How does a small antibody domain hold on to a surface that is oily in one place, charged in the next, and bordered by a stretch rich in glycine and alanine that offers little but backbone? That is the problem posed by this site on the molybdopterin synthase sulfur carrier subunit from Ovalentaria, and the binder facing it is a nanobody. All structures and outcomes here are computed, and none has been confirmed by experiment.

The target sequence is: MCGSLGVRGAAPDERSVWWFFMTAQVLVLYFAKSAELTGRKEEELPDVPTPISSGDLWRLLLRRHPRLSALQHHVVLAVRQQYVAVGDQVVTLADGDEVAVVPPLSGG

The starting nanobody is: ELQLVESGGGLVQAGGSLTVSCAASGFPIEYSPVGWSRQAPGKERELVAAIDVLGIIGYADTVKGRFTISRDNAKNTLYLQMNSLKPEDTAMYYCAKGTFRRDYVKEYWGQGTQVTVSG

The two are predicted to dock like this:
């Protein structure tokens, strides 16, 4: 099945038209310090690549919200309410999935 | 509302350079795959350059090495720098946003900007 710009239809099964894979609409939830650093408690991301590593997912959030770098190496993600360490773990996302940014609980 | 407005097209001599721009509104351009397509008279529209939400860039073989796609997230604007232009690059250039789902592809385009390469 083939997709192209300006043609409506089924999902592309040929990467040469759009050289990138499937995406999903994801609701990102920012808790505690991450809400302060981003200035919001939640955000819809309309086109998150899937499958995606948790490290790439974190990098995508950092590009959007550079102040999140203050949490680098200390944050954990939760995908559909299951904790995922930021790193090489690959997750598959579907429309409506929630991704929570969970910063460390202790400041001291 | 989602809107894509291209500009910067014009007439240029073969071997010349031109930059086209796309002002986006209604969505942050870094949140979706975005790119440039073109359509020459009598030909099908083709994707020439694209950048995804992770920053990975692809080019059609016919423009690789000559065209550079970039974006300015603060201005919500996508650019295509075109160098070493050839008469066969003559086309209407469209800014595009893609949404790729399991069962469905949706694409949005602007009105286009004409690039004409003479000589």
């Amino acid at each position: 099945m083939c997709g192209s710009l300006g043609v409506r239809g089924a999902a592309p099964d040929e990467r040469s038209v759009w050289w990138f894979f499937m995406t999903a609409q994801v609701l990102v939830l920012y808790f505690a310090k991450s809400a302060e650093l981003t200035g919001r408690k939640e955000e819809e991301l309309p086109d998150v690549p899937t499958p995606i590593s948790s490290g790439d997912l974190w990098r995508l959030l950092l590009r959007r919200h550079p102040r999140l770098s203050a949490l680098q190496h200390h944050v954990v993600l939760a995908v559909r309410q299951q904790y995922v360490a930021v790193g090489d773990q690959v997750v598959t996302l579907a429309d409506g999935d929630e991704v929570a940014v969970v910063p460390p609980l202790s400041g001291g | 509302e989602l809107q894509l407005v291209e500009s910067g097209g014009g007439l240029v001599q073969a071997g010349g350079s031109l930059t086209v721009s796309c002002a986006a509104s209604g969505f942050p351009i870094e949140y979706s795959p975005v790119g440039w397509s073109r359509q020459a008279p009598g030909k099908e529209r083709e994707l020439v350059a694209a950048i995804d939400v992770l920053g990975i860039i692809g080019y059609a073989d016919t423009v690789k090495g000559r065209f550079t796609i970039s974006r300015d997230n603060a201005k919500n604007t996508l650019y295509l720098q075109m160098n070493s232009l050839k008469p066969e690059d003559t086309a209407m250039y469209y800014c595009a946003k893609g949404t790729f789902r399991r069962d469905y592809v949706k694409e949005y385009w602007g009105q286009g900007t004409q690039v004409t390469v003479s000589g």

Numbering runs sequentially along each chain and follows no antibody scheme. Each variant is made from the best design so far, called the reference, and compared with it. Mutations are always in the binder.

Are glycine 58 to alanine and aspartate 103 to arginine, taken together, positive, negative or null for affinity? Positive, by prediction, and this variant becomes the reference. In CDR2, Gly58 only grazes the target's Trp19 and Phe20, whereas Ala58 rests against its Phe21. Position 103, in CDR3, stays at the fringe, moving from the target's Ala10 and Ala11 toward Pro12. A methyl group plausibly suits an aromatic neighbour, but neither mutation can be credited alone.

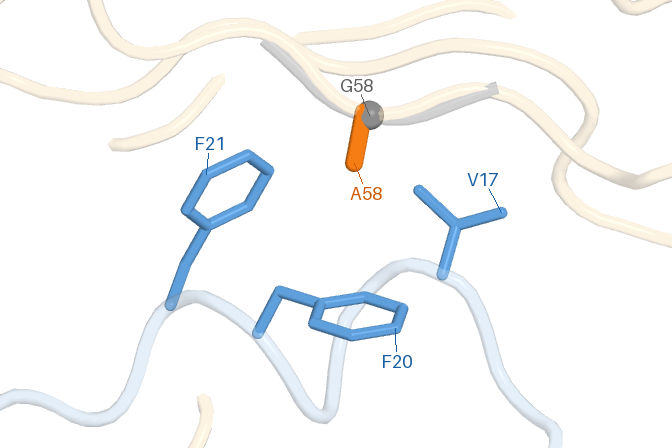
Glycine 58 to alanine, with the old binder laid onto the new pose, the old residue gray, the new one orange, and target Val17, Phe20 and Phe21 blue. Throughout, dashed lines are the polar contacts of just the one model drawn; some don't hold up in repeat predictions, and the text doesn't count them.

Would tyrosine 59 to lysine with glutamate 107 to tyrosine make the binder better? Probably not; it is predicted to be worse, and the reference stays. In CDR3, Glu107 pairs its backbone with the target's Arg8 and leans on its Trp18, while Tyr107 merely skims Val17 and Trp19 there. In CDR2, Lys59 loses tyrosine's faint contact with target Val17. The whole pose shifts, so the blame is hard to place.

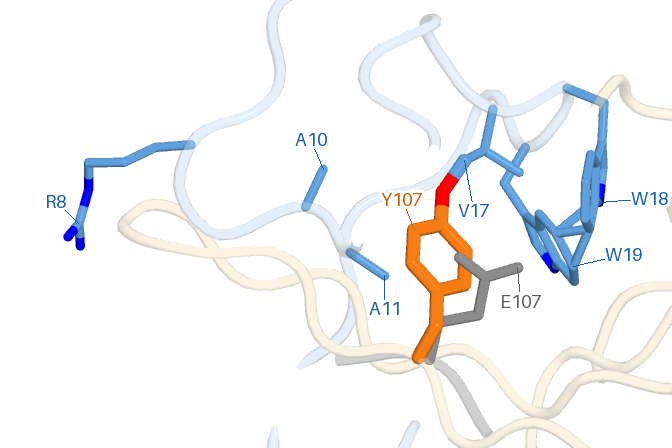
Glutamate 107 to tyrosine, with target Arg8, Val17, Trp18 and Trp19.

Would glycine 98 to leucine strengthen how the binder grips the target? Yes, modelled binding strengthens, and Leu98 is carried forward. Its own contacts do not explain why: this CDR3 residue brushes the target's Trp18 and Asp47 as glycine, and only Asp47 as leucine. The effect may be indirect, perhaps through a less flexible loop, as binder Ala58 now reaches target Trp18 and binder Tyr104 meets target Val7.

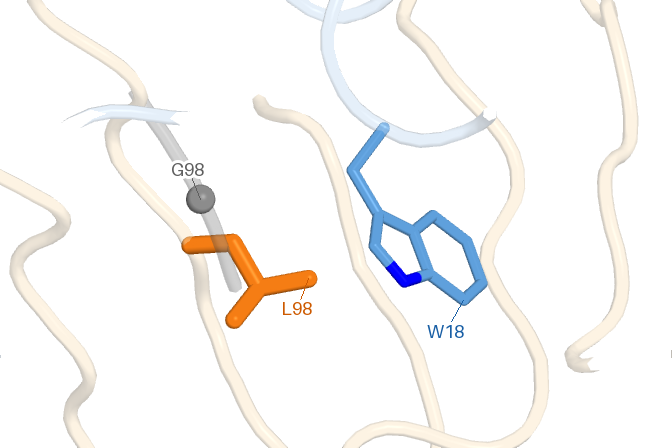
Glycine 98 to leucine, beside target Trp18.

How does isoleucine 56 to valine alter the way the binder recognises the target? Predicted recognition is essentially unchanged, so Ile56 stays. Either side chain at this CDR2 position makes only glancing contact with the target's Phe21, which may be why trimming a carbon costs so little.

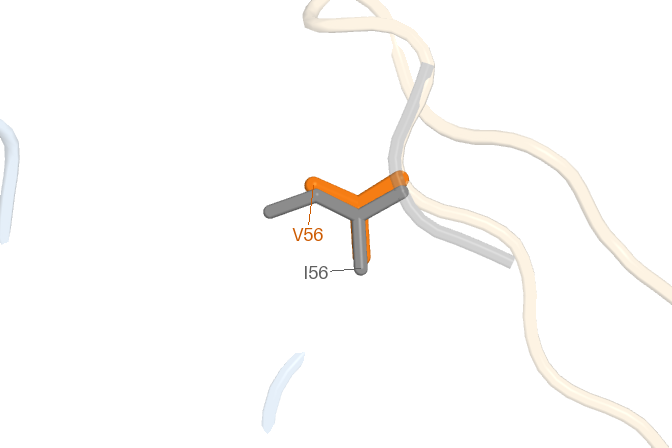
Isoleucine 56 to valine, with no target residue close enough to be drawn.

Do tyrosine 31 to phenylalanine and valine 105 to threonine rate as positive, negative or null for predicted affinity? Positive, most likely, and both enter the reference. In CDR1, Tyr31 lies against the target's Arg64, and Phe31, lacking the hydroxyl, against Arg63 as well. In CDR3, Thr105 keeps valine's contact with target Pro12, while its backbone hydrogen bond moves from target Arg8 to Gly9. A plain ring may suit the arginines' hydrocarbon stems, and threonine an exposed loop, but their shares cannot be separated.

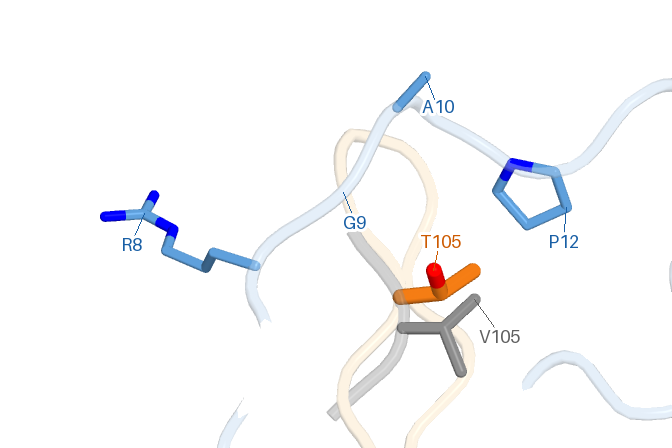
Valine 105 to threonine, alongside target Arg8, Gly9, Ala10 and Pro12.

Would arginine 103 to glycine make a better binder? Probably not; the prediction looks unchanged, and Arg103 remains. The arginine hardly reaches the target's Gly9, Ala10 and Ala11, and glycine just brushes Ala11. Since the whole side chain can go without evident cost, its positive charge seems to contribute little.

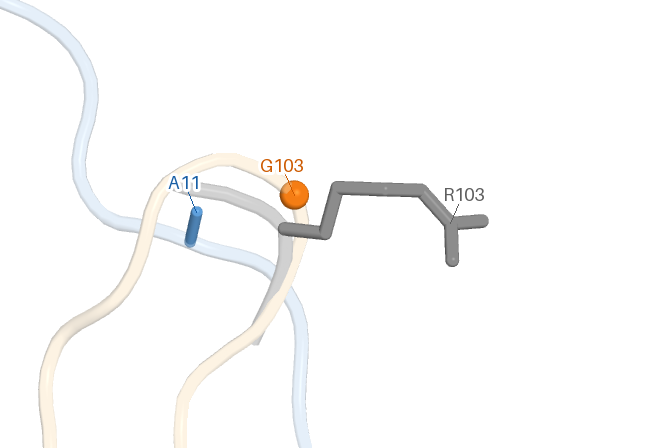
Arginine 103 to glycine, near target Ala11.

Would phenylalanine 100 to tryptophan tighten the grip? No, computed binding stays roughly where it was, and Phe100 is kept. This CDR3 ring nestles against the target's Trp18 and Phe21, with a backbone hydrogen bond to its Thr23. Tryptophan preserves all that and adds target Pro12 and Met22, but binder Thr105 loses Pro12. The larger ring may be redistributing contact more than adding it.

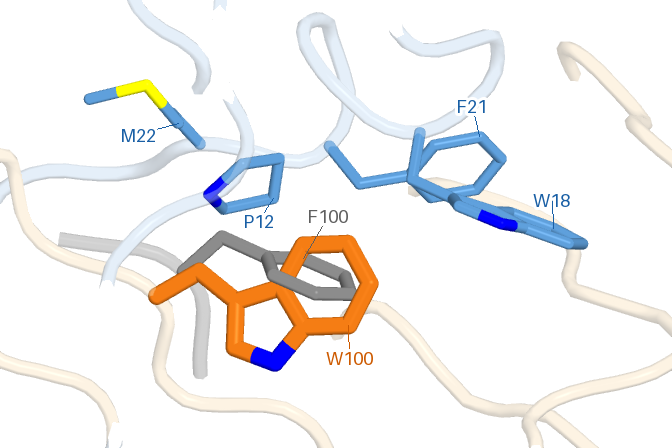
Phenylalanine 100 to tryptophan, among target Pro12, Trp18, Phe21 and Met22.

How does proline 33 to leucine affect recognition? It improves in the prediction, and this variant becomes the reference. Pro33, in CDR1, sits against the target's polar Thr23 and Asp47, whereas Leu33 meets its Phe21, probably a better partner for a hydrocarbon side chain. Nonpolar contact also spreads, with binder Phe31, Ile56 and Ala58 reaching target Leu60, Phe21 and Val17 respectively. This apparently outweighs the hydrogen bonds lost by binder Ser32 and Thr105.

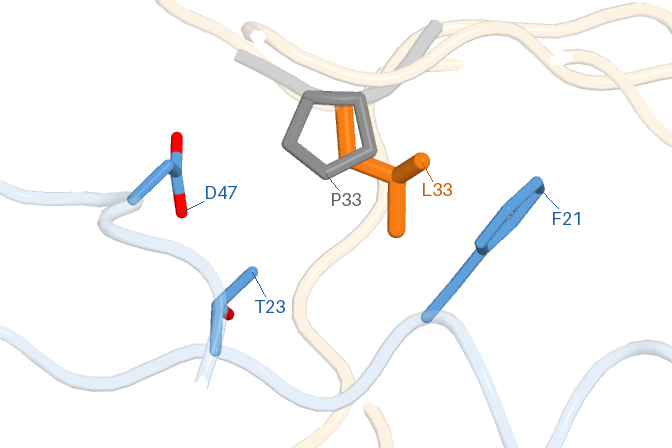
Proline 33 to leucine, with target Phe21, Thr23 and Asp47.

Is arginine 102 to tyrosine positive, negative or null for affinity? Null, as modelled, so it is not adopted. Arg102, in CDR3, skirts the target's Ala11 and Met22, and tyrosine settles onto that methionine. Aromatic rings generally pair well with methionine, but here the added contact brings no evident benefit.

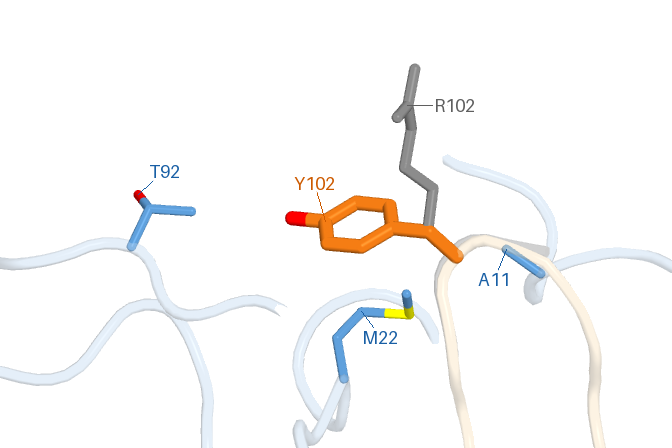
Arginine 102 to tyrosine, near target Ala11, Met22 and Thr92.

Would lysine 97 to leucine with tyrosine 104 to histidine improve the binder? Probably not; it looks far worse in the prediction, and both CDR3 mutations are dropped. Lys97 forms a salt bridge with the target's Asp47, which uncharged leucine cannot replace, and Leu97 finds no lasting contact. His104 still lies against target Val7, as tyrosine does. The lost charge pair is the likelier culprit, though this variant does not isolate it.

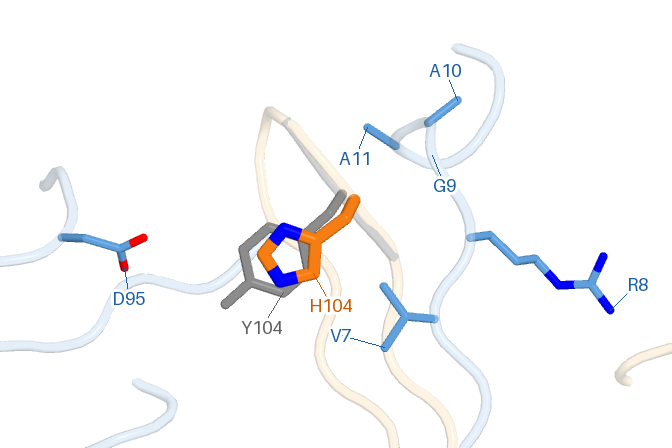
Tyrosine 104 to histidine, with target Val7 through Ala11 and Asp95.

Would tyrosine 59 to threonine strengthen the binder's hold? No, expected binding stays about level, and Tyr59 remains. Both residues only graze the target's Val17 and Trp18, suggesting that the large ring does little work at the interface.

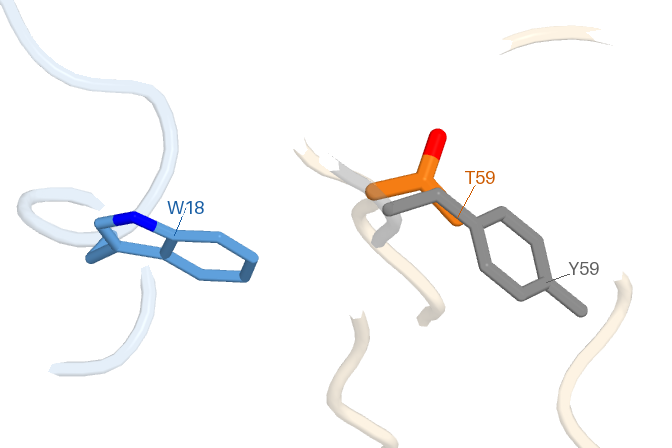
Tyrosine 59 to threonine, beside target Trp18.

How do tyrosine 59 to leucine and phenylalanine 100 to tryptophan together change recognition? Predicted recognition worsens sharply, and the reference stands. Leu59 is as peripheral as tyrosine, and Trp100 keeps phenylalanine's partners apart from target Met22. Elsewhere, binder Arg103 and Thr105 lose their backbone bonds to target Ala10, and binder Ala58 leaves target Val17. Tryptophan is tolerated in an earlier reference, so the cause could be Leu59, the combination, or a poorer fit for the big ring now that Leu33 is present. The contacts do not settle which.

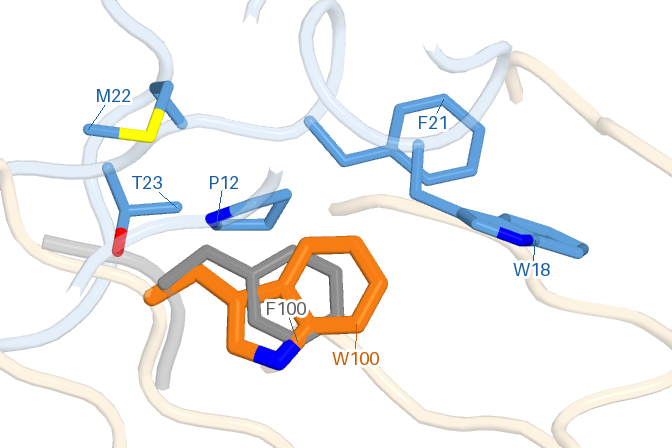
Phenylalanine 100 to tryptophan, with target Pro12, Trp18, Phe21, Met22 and Thr23.

Are threonine 99 to arginine and phenylalanine 100 to asparagine positive, negative or null for affinity? Strongly negative, by prediction, and neither is kept. Thr99 lightly touches the target's Asp47, yet Arg99, despite its complementary charge, finds no stable partner. Asn100 hydrogen-bonds to the target backbone at Phe21 and Thr23 and still contacts Phe21, but gives up Pro12, Trp18 and Met22, and the pose shifts. A small amide is probably a poor substitute for a ring in this nonpolar cluster, although Arg99 may share the blame.

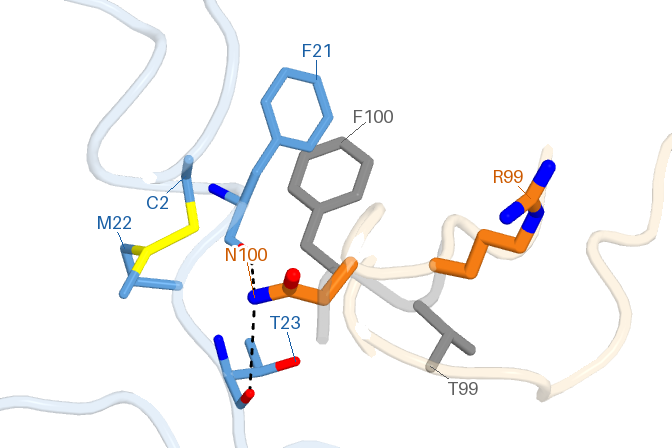
Phenylalanine 100 to asparagine and threonine 99 to arginine, with the old binder laid onto the new pose near target Cys2, Phe21, Met22 and Thr23.

Would tyrosine 104 to histidine alone make the binder better? Probably not; it is computed to be worse, so Tyr104 stays. This time histidine leaves the target's Val7 and only skims Arg8 through Ala11, while binder Arg103 and Thr105 lose their backbone pairing with target Ala10. Tyrosine may help hold this stretch of CDR3 in register. The decline is smaller than with Leu97 included, which suggests that losing Lys97 carries its own cost.

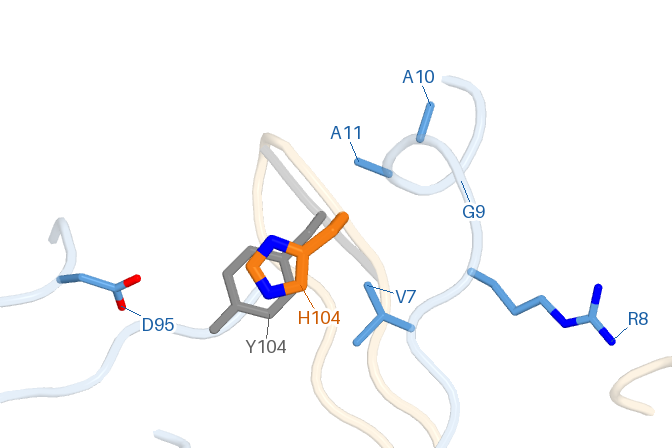
Tyrosine 104 to histidine, alongside target Val7 through Ala11 and Asp95.

Would isoleucine 57 to phenylalanine give a firmer grip? No, predicted binding hardly moves, and Ile57 is retained. This CDR2 position stays at the edge of the target's Phe21 with either residue, so a nearby aromatic ring does not guarantee stacking. Binder Ala58 also loses contact with target Trp18.

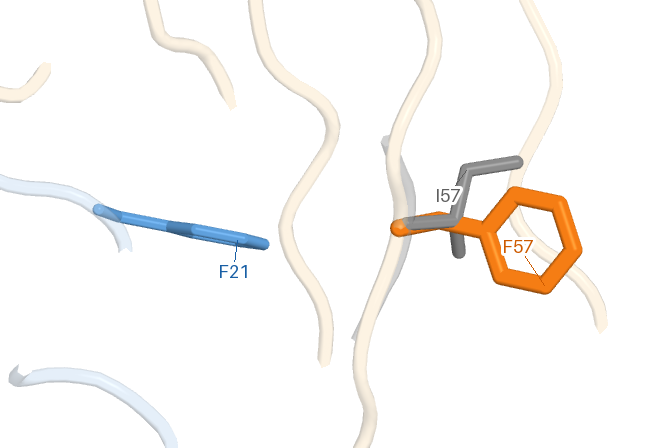
Isoleucine 57 to phenylalanine, near target Phe21.

What do isoleucine 51 to leucine and arginine 101 to glutamate do to recognition? It becomes far worse in the prediction, and the reference is unchanged. Position 51, in CDR2, scarcely meets the target's Phe21 either way. Arg101, in CDR3, forms salt bridges with the target's Asp47 and Asp95, hydrogen-bonds to its Thr23 and Pro46 backbone, and lies along its Thr23 and Ala24. Glu101 forfeits these and puts a negative charge near target Asp95. The charge reversal is the probable cause, though it is not tested alone.

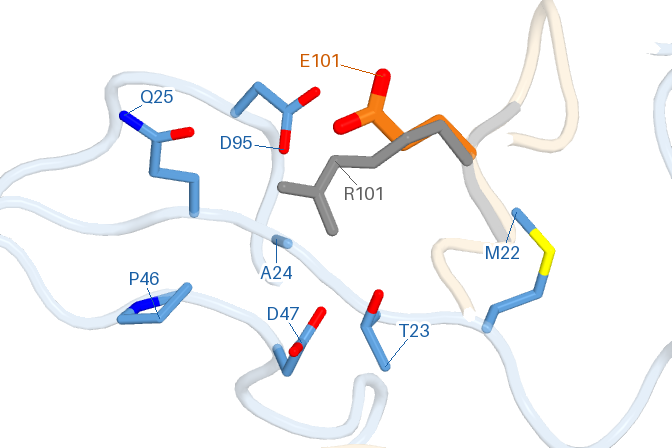
Arginine 101 to glutamate, with target Thr23, Ala24, Pro46, Asp47 and Asp95.

Does leucine 33 to histidine rate as positive, negative or null for predicted affinity? Negative, most likely, so Leu33 stays. Histidine keeps the contact with the target's Phe21 and adds its Thr23, but binder Phe31 and Ile56 let go of target Leu60 and Phe21 respectively. Those contacts are also absent with proline, so leucine may be the best of these residues at supporting the surrounding nonpolar fit.

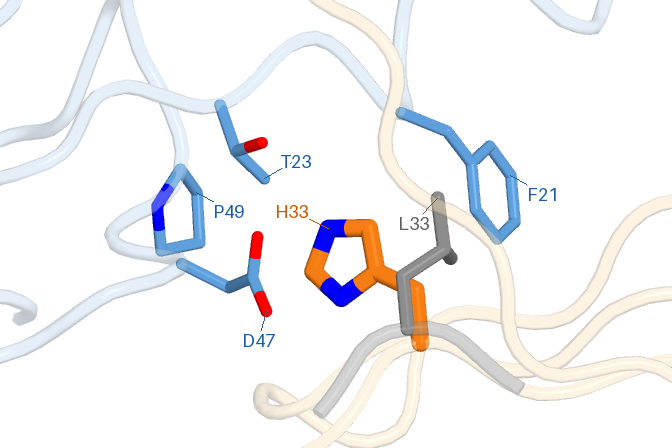
Leucine 33 to histidine, among target Phe21, Thr23, Asp47 and Pro49.

Which design comes out best overall? It is the one carrying Phe31, Leu33, Ala58, Leu98, Arg103 and Thr105, which is predicted to be far better than the start and has a confidently modelled interface.

Its sequence is: ELQLVESGGGLVQAGGSLTVSCAASGFPIEFSLVGWSRQAPGKERELVAAIDVLGIIAYADTVKGRFTISRDNAKNTLYLQMNSLKPEDTAMYYCAKLTFRRRYTKEYWGQGTQVTVSG

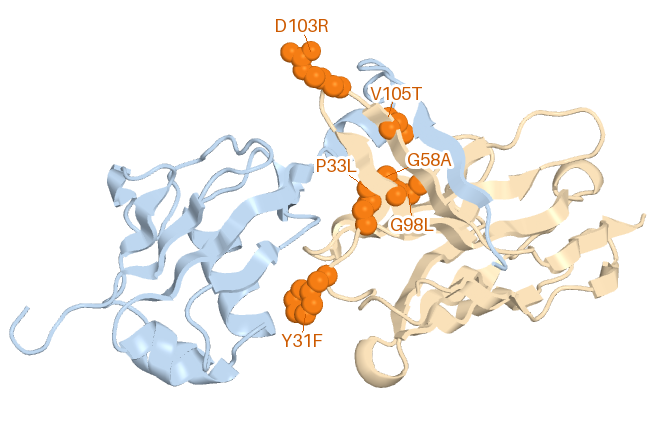
The whole final complex, with the target pale blue, the binder pale orange, and side chains that differ from the start as orange spheres.

What, then, does this target want from a binder? The predictions favor nonpolar side chains around the target's Trp18 and Phe21: phenylalanine at binder position 100 and leucine at 33, supported by Ala50, Ile56 and Ala58. They favor positive charge at binder positions 97 and 101, with lysine facing target Asp47 and arginine bridging it and Asp95. Binder Phe31 covers the target helix bearing Leu60, Arg63 and Arg64, while binder residues 103 to 109 run along the target's Ser4 to Ala10, largely backbone to backbone. Tyrosine is preferred at binder position 104, and leucine at 98 despite little direct contact.

The predictions argue against removing or reversing the charges at 97 and 101, placing a small polar residue at 100, or using histidine at 33 or 104, though only the histidines are tested singly. Extra aromatic bulk at 57, 100 or 102 brings no predicted gain, and mutations that loosen the backbone pairing along CDR3 repeatedly accompany weaker predicted binding.